Researcher: The surface this nanobody is modelled to cover on the Enterococcus protein TnpV is mostly helical, with acidic, polar and hydrophobic side chains.

The target sequence is: MNSQSIQLSNQKKYDQPLQDYGVIAKEYLKEKYLIQYTTLLTEGTLMEYLHELQTEAINQEMLLEEEMLQERSYPKTENPLVIEAHLKVIQSLAREQVITDLQIQIDNL

The starting nanobody is: QLQLVESGGGLVQAGGSMRLSCAASRNIRYATVGWHRQAPGKQRELVAKIFFGNTNYADSVKGRFTISRDNTKNTVYLQMNSLKVEDTAVYYCAALPLLGTTYYWGQGTQVTVSS

Computed backbone of the complex, before any changes:
């Protein structure tokens, strides 16, 4: 795959709608840092930045959830409802941390 | 994992210019890359940082130093003009991966400005 083919593949990726963390990052950047938002937009790098943030945020959430599962051991039960509730708490805590980290990244632009 | 190698330092007369380079062992397009410096007996301080086209400078170097990057070479530069004796320090390149929590540091390059 040559460099032109790689660039075209990335262009299609960055044309996709943002989801979840990407939307959160976009709205935060636009609301608090309009100059930086506009700079990225006029340079043609805004969607690349937001999609890469979205991808890395998903990866960071997964890593945090794994770390938290090691620290907060599964309940000593096989009741599916209790296990599901435990996993949802971990996901929620990991998500809150990732949203904080997104905001710090954007604040440091 | 990520290794940074600084180069370009040395001895220069006050009022002179020098360009530092920071070569990365892998892609740093999405990293925040900065130059820090540490004079003898002083704390390390941020000099300049870059992420895409966004740059920030310490007040003491604004207008004299310019940070830039060449993503095709995985290299970040610090162009230092109108150098002062007070700019004498070891200059370190640092990179923070996207959403990362830990900086990767180079070993540093000495810049000495003589009067």
């Amino acid at each position: 795959m040559n460099s032109q083919s790689i660039q075209l593949s990335n262009q299609k990726k960055y044309d996709q709608p943002l989801q979840d963390y990407g939307v959160i990052a976009k709205e935060y950047l636009k609301e608090k840092y309009l100059i930086q938002y506009t700079t990225l937009l006029t340079e043609g790098t805004l969607m690349e930045y937001l999609h890469e943030l979205q991808t890395e945020a998903i990866n960071q959430e997964m890593l945090l959830e794994e770390e938290m599962l090691q620290e907060r051991s599964y309940p000593k039960t096989e009741n599916p409802l209790v296990i599901e509730a435990h996993l949802k708490v971990i996901q929620s805590l990991a998500r809150e941390q990732v949203i904080t980290d997104l905001q710090i990244q954007i604040d440091n632009l | 994992q990520l290794q940074l190698v600084e180069s370009g330092g040395g001895l220069v007369q006050a009022g002179g210019s020098m360009r530092l380079s920071c070569a990365a062992s892998r892609n740093i397009r999405y990293a925040t890359v900065g130059w820090h410096r540490q004079a003898p007996g002083k704390q390390r301080e941020l000099v300049a940082k870059i992420f895409f086209g966004n740059t920030n400078y310490a007040d003491s170097v604004k207008g004299r130093f310019t940070i830039s990057r060449d993503n095709t070479k995985n290299t970040v530069y610090l162009q230092m003009n109108s150098l002062k004796v007070e700019d004498t320090a070891v200059y370190y390149c640092a990179a923070l991966p996207l959403l990362g929590t830990t900086y990767y540091w180079g070993q540093g390059t000495q810049v000495t400005v003589s009067s």

How are mutations judged?

Modeller: Structures and outcomes are computed, not measured, with each effect reflecting how a structure predictor rates the interface. Every round mutates the binder and compares it with the current lead, initially the starting design. Numbering is sequential along each chain, with no antibody scheme.

Researcher: What does N56->G do in CDR2?

Modeller: It ranks about the same and is not kept. Neither version has a reliable placement on the target, so I can only infer that the amide side chain adds little here.

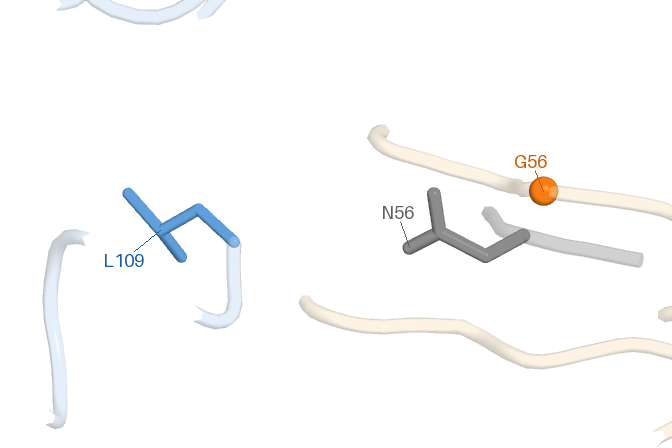
Binder mutation N56->G, with the old residue in gray, the new one in orange and target L109 in blue. The close-ups each come from a single predicted structure, whose polar contacts are dashed; only those that persist from model to model count as bonds in the text.

Researcher: And Y30->P, in CDR1?

Modeller: That ranks worse. Proline removes an aromatic ring and restricts the backbone. Either could matter, but the poses are too uncertain to say which.

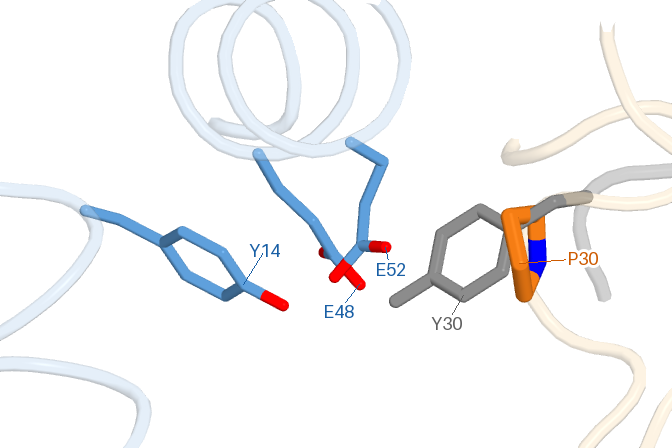
Binder mutation Y30->P with target Y14, E48 and E52.

Researcher: How does L98->F fare in CDR3?

Modeller: It comes out behind in the prediction. No contacts can be trusted for either residue. Both are hydrophobic, so size or shape may be the issue.

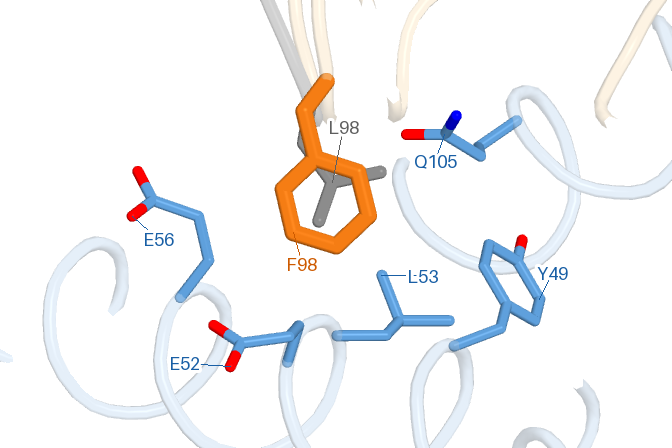
Binder mutation L98->F with target Y49, E52, L53, E56 and Q105.

Researcher: What about R29->S in CDR1?

Modeller: It is expected to hurt. Losing a positive charge could be costly against an acidic target, though neither model is firm enough to identify a partner.

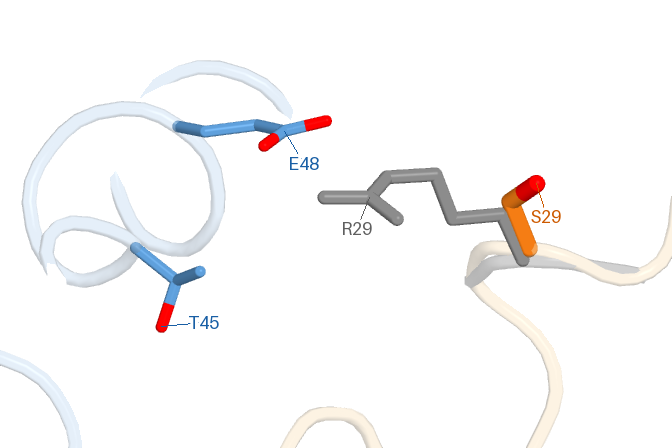
Binder mutation R29->S with target T45 and E48.

Researcher: What happens with L99->K in CDR3?

Modeller: The change is computed to be unfavorable. A branched hydrocarbon gives way to a long, charged side chain, but with both placements uncertain, contacts cannot explain the result.

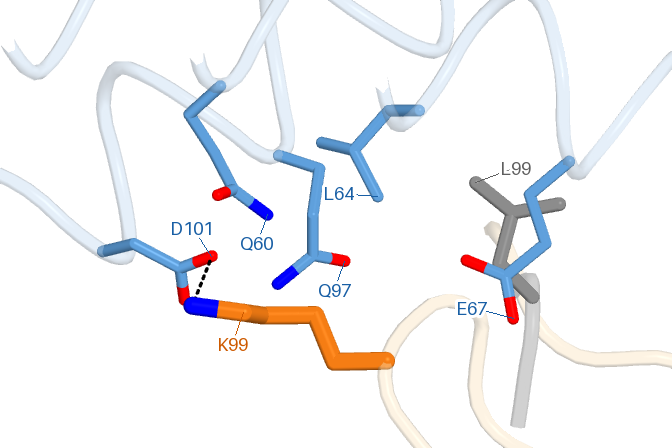
L99->K, with the old binder laid onto the new pose, and target Q60, L64, E67, Q97 and D101.

Researcher: And L98->H?

Modeller: It ranks worse, again without a dependable pose. Histidine and phenylalanine both put a flat ring here, so this position may prefer leucine's aliphatic shape.

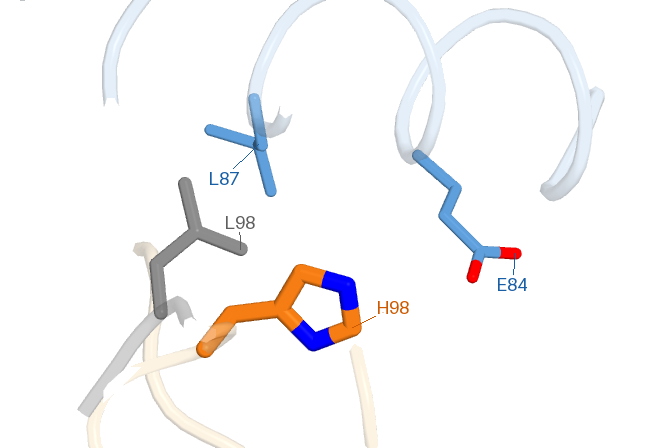
L98->H, with the old binder laid onto the new pose, and target E84 and L87.

Researcher: How does Y30->D compare?

Modeller: It is expected to reduce affinity. The docking remains unresolved, but aspartate and proline both discard the aromatic ring, which suggests that the ring is useful.

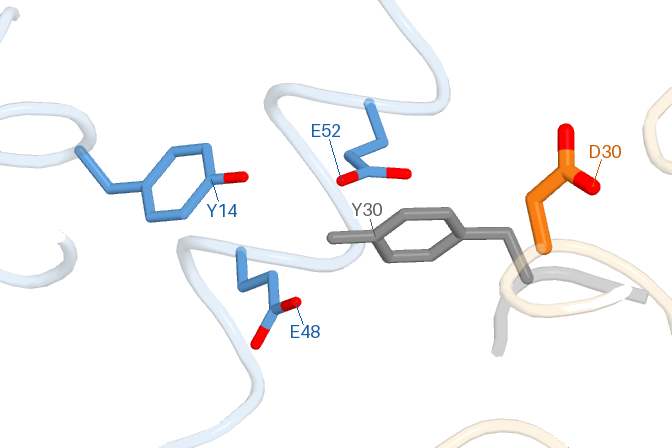
Binder mutation Y30->D with target Y14, E48 and E52.

Researcher: What of F51->Y in CDR2?

Modeller: The prediction puts it behind. Tyrosine adds only a hydroxyl, which can be costly to bury without a partner. That is conjecture, since neither structure is trustworthy.

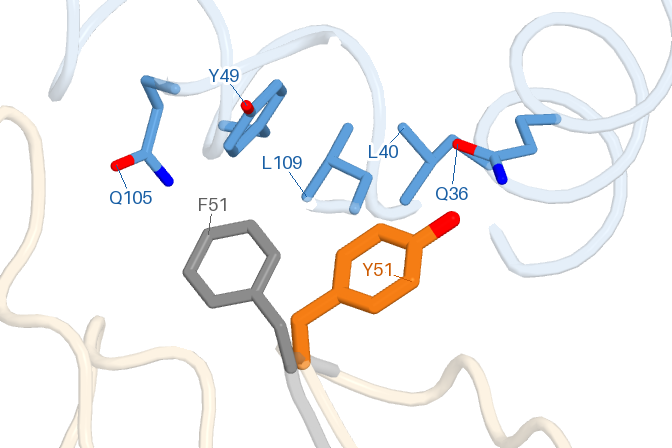
Binder mutation F51->Y with target Q36, L40, Y49, Q105 and L109.

Researcher: And N54->S in the same loop?

Modeller: Serine ranks worse. It stays polar and has less reach than asparagine, perhaps too little, although no contact can be assigned before or after.

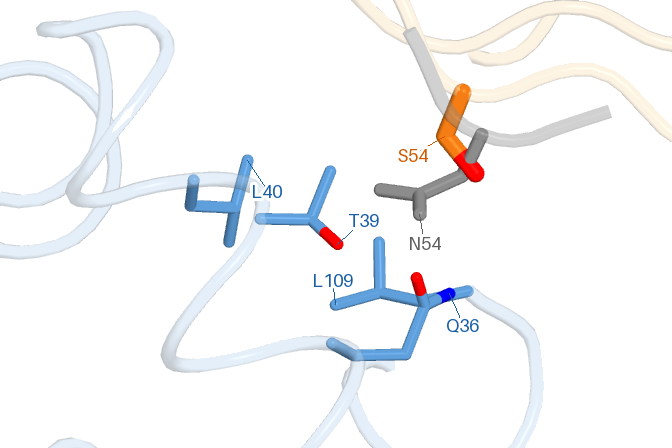
Binder mutation N54->S with target Q36, T39, L40 and L109.

Researcher: What does F52->I do, also in CDR2?

Modeller: It is expected to hurt. Isoleucine keeps the hydrophobic character but may not replace the ring's broad surface. The uncertain poses leave that open.

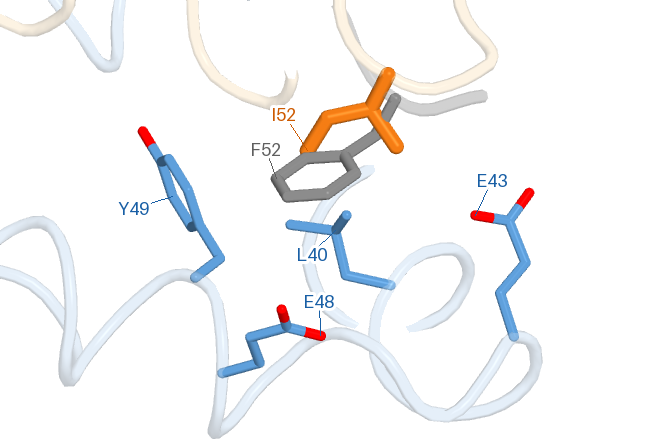
Binder mutation F52->I with target L40, E43, E48 and Y49.

Researcher: Where does L99->D land?

Modeller: Behind the current lead in the prediction, with no settled binding mode. Both positive and negative charges fare poorly here, hinting that leucine's nonpolar character matters.

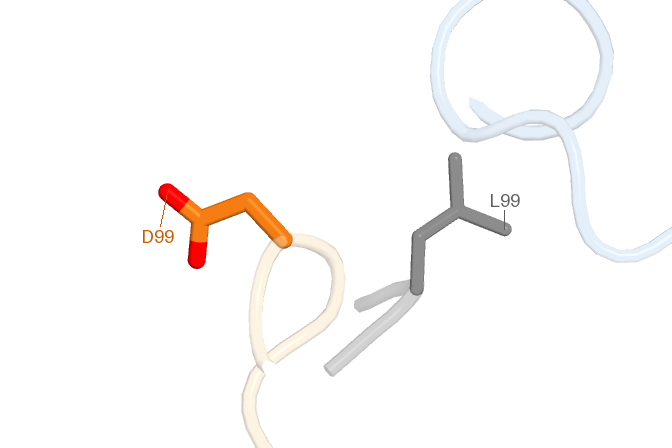
L99->D, with the old binder laid onto the new pose and no target residue close enough to draw.

Researcher: And K49->Q in CDR2?

Modeller: It is computed to be unfavorable, so the starting design remains the current lead. As with R29->S, the lost positive charge may be responsible, but there is no reliable geometry to check.

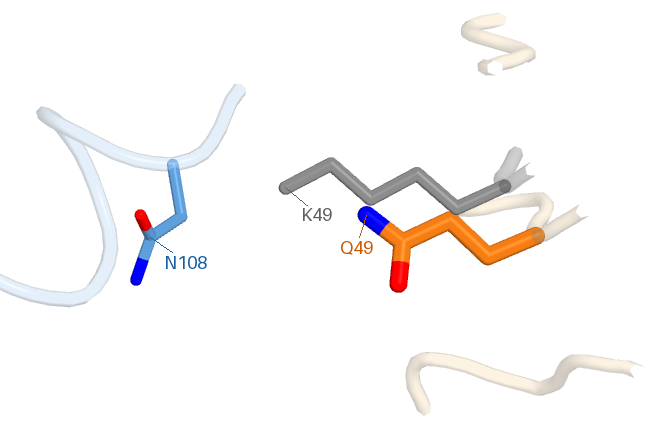
Binder mutation K49->Q with target N108.

Researcher: What about T32->I in CDR1?

Modeller: It ranks far better and becomes the current lead. The threonine version has no reliable placement, whereas the complex is now well defined, with binder I32 resting against target N108 and L109. Swapping a hydroxyl for an ethyl group plausibly gives that target leucine a better nonpolar partner.

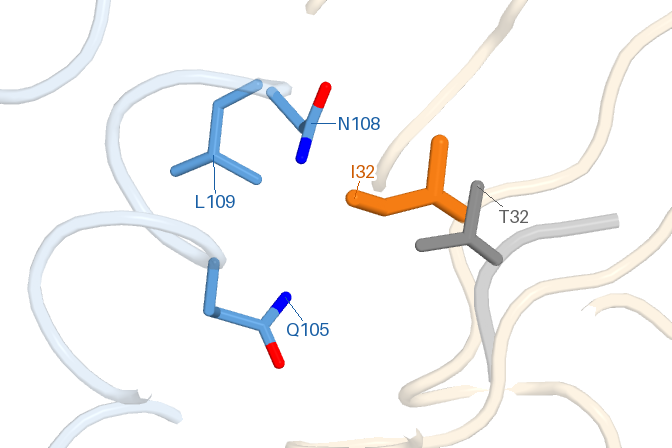
Binder mutation T32->I with target Q105, N108 and L109.

Researcher: With that carried forward, what does N54->I do?

Modeller: It comes out far ahead in the prediction and is kept too. Binder N54 lies against target Q36 and T39; isoleucine retains both and also reaches target L40 and L109. A nonpolar side chain probably suits those leucines better than an amide does. Elsewhere, binder F52 gains contact with target E48, and binder L99 with target Q105, so the benefit may extend across the interface.

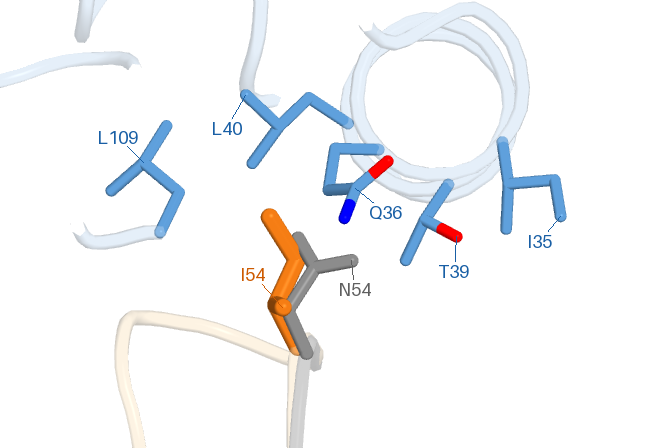
Binder mutation N54->I with target I35, Q36, T39, L40 and L109.

Researcher: How does L99->Q fare on this background?

Modeller: It ranks far worse. In the current lead, binder L99 nestles among target L53, E56, A57, Q60, D101, L102 and Q105, and its backbone hydrogen-bonds to Q60. With glutamine, the predictor can no longer place the binder reliably. The site's leucines and alanine seem to call for a hydrophobic occupant, which also fits the lysine and aspartate results.

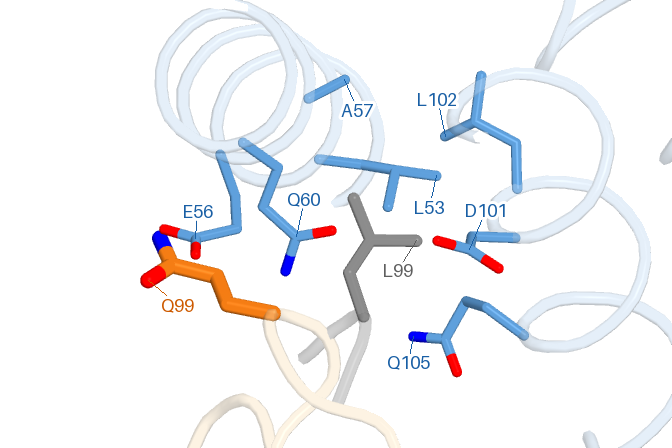
L99->Q, with the variant laid onto the earlier design's pose, and target L53, E56, A57, Q60, D101, L102 and Q105.

Researcher: And I54->Q?

Modeller: It is expected to reduce affinity. Glutamine still touches target Q36 and T39 and adds a hydrogen bond to the Q36 backbone, but loses L40 and L109. Other contacts shift as well: binder F51 meets target L40, binder L96 meets target N108, and binder F52 trades target E48 for Y49. Apparently these gains do not repay the lost nonpolar packing. Asparagine and serine, also polar, fit that reading.

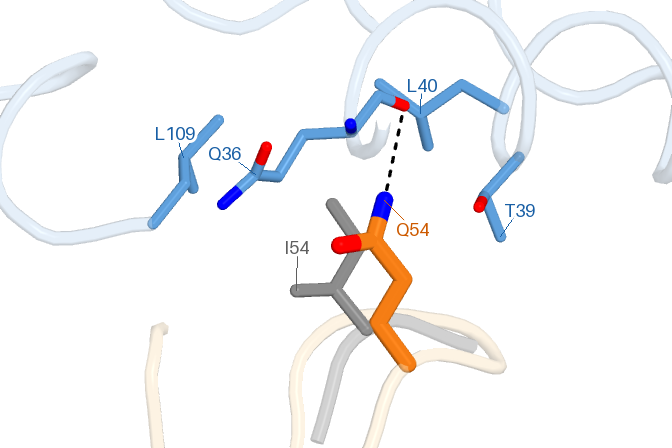
Binder mutation I54->Q with target Q36, T39, L40 and L109.

Researcher: What does Y30->H give?

Modeller: The ranking is essentially unchanged, and the current lead stays. Binder Y30 hydrogen-bonds to target E48 and leans on both E48 and E52. Histidine keeps that bond and the E52 contact, while the packing on E48 goes, as does the backbone bond from binder L99 to target Q60. A ring able to donate a hydrogen bond may be enough here, and neither proline nor aspartate offers one.

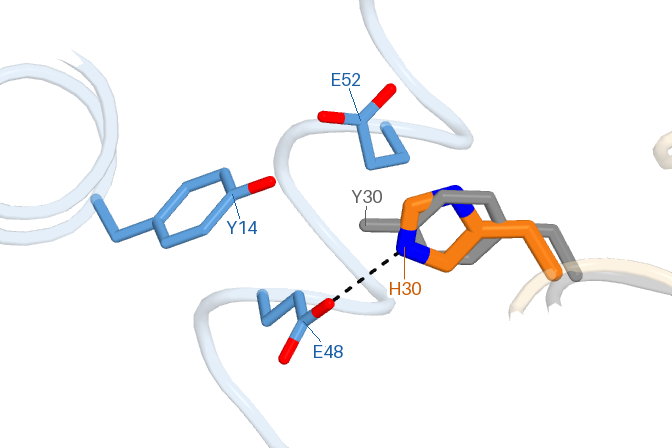
Binder mutation Y30->H with target Y14, E48 and E52.

Researcher: And G100->H in CDR3?

Modeller: It comes out about level in the prediction and is not adopted. Glycine only grazes target Q60, and histidine finds no consistent partner, suggesting a peripheral position. The backbone bond from binder L99 to target Q60 again disappears at no evident cost.

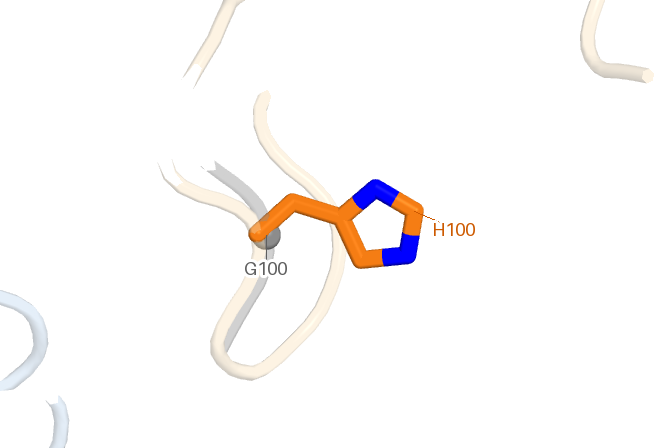
Binder mutation G100->H, with no target residue close enough to draw.

Researcher: Which design ranks best overall?

Modeller: The one carrying T32->I/N54->I, which ranks far better than the start and has a confidently predicted interface.

Its sequence is: QLQLVESGGGLVQAGGSMRLSCAASRNIRYAIVGWHRQAPGKQRELVAKIFFGITNYADSVKGRFTISRDNTKNTVYLQMNSLKVEDTAVYYCAALPLLGTTYYWGQGTQVTVSS

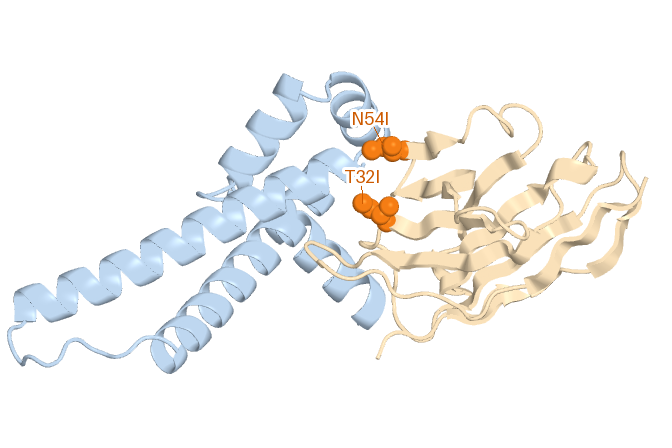
The whole final complex, with the target in pale blue, the binder in pale orange and side chains that differ from the start as orange spheres.

Researcher: So what does this target want from a binder?

Modeller: The predictions favor aliphatic side chains against its leucines. Binder I32 and I54 share target L109, with I54 also covering L40, while binder L99 fills the site lined by target L53, A57 and L102. Binder L98 lies on target E52 and L53. Phenylalanine is favored at binder positions 51 and 52, the former against target Y49 and L109, the latter against L40, T45 and E48.

Polar contacts accompany this packing. Target E48 takes a salt bridge from binder R29 and a hydrogen bond from binder Y30, where histidine also serves. Binder K49 bonds to the backbone of target N108, and the backbone of binder G53 to target E43.

The predictions argue most strongly against polar residues at binder positions 32, 54 and 99, even when one at 54 offers an extra hydrogen bond. More tentatively, because those rounds lack reliable poses, they favor keeping the binder's positive charges at 29 and 49, its aromatic rings at 30 and 52, and avoiding a hydroxyl at 51 or a ring at 98.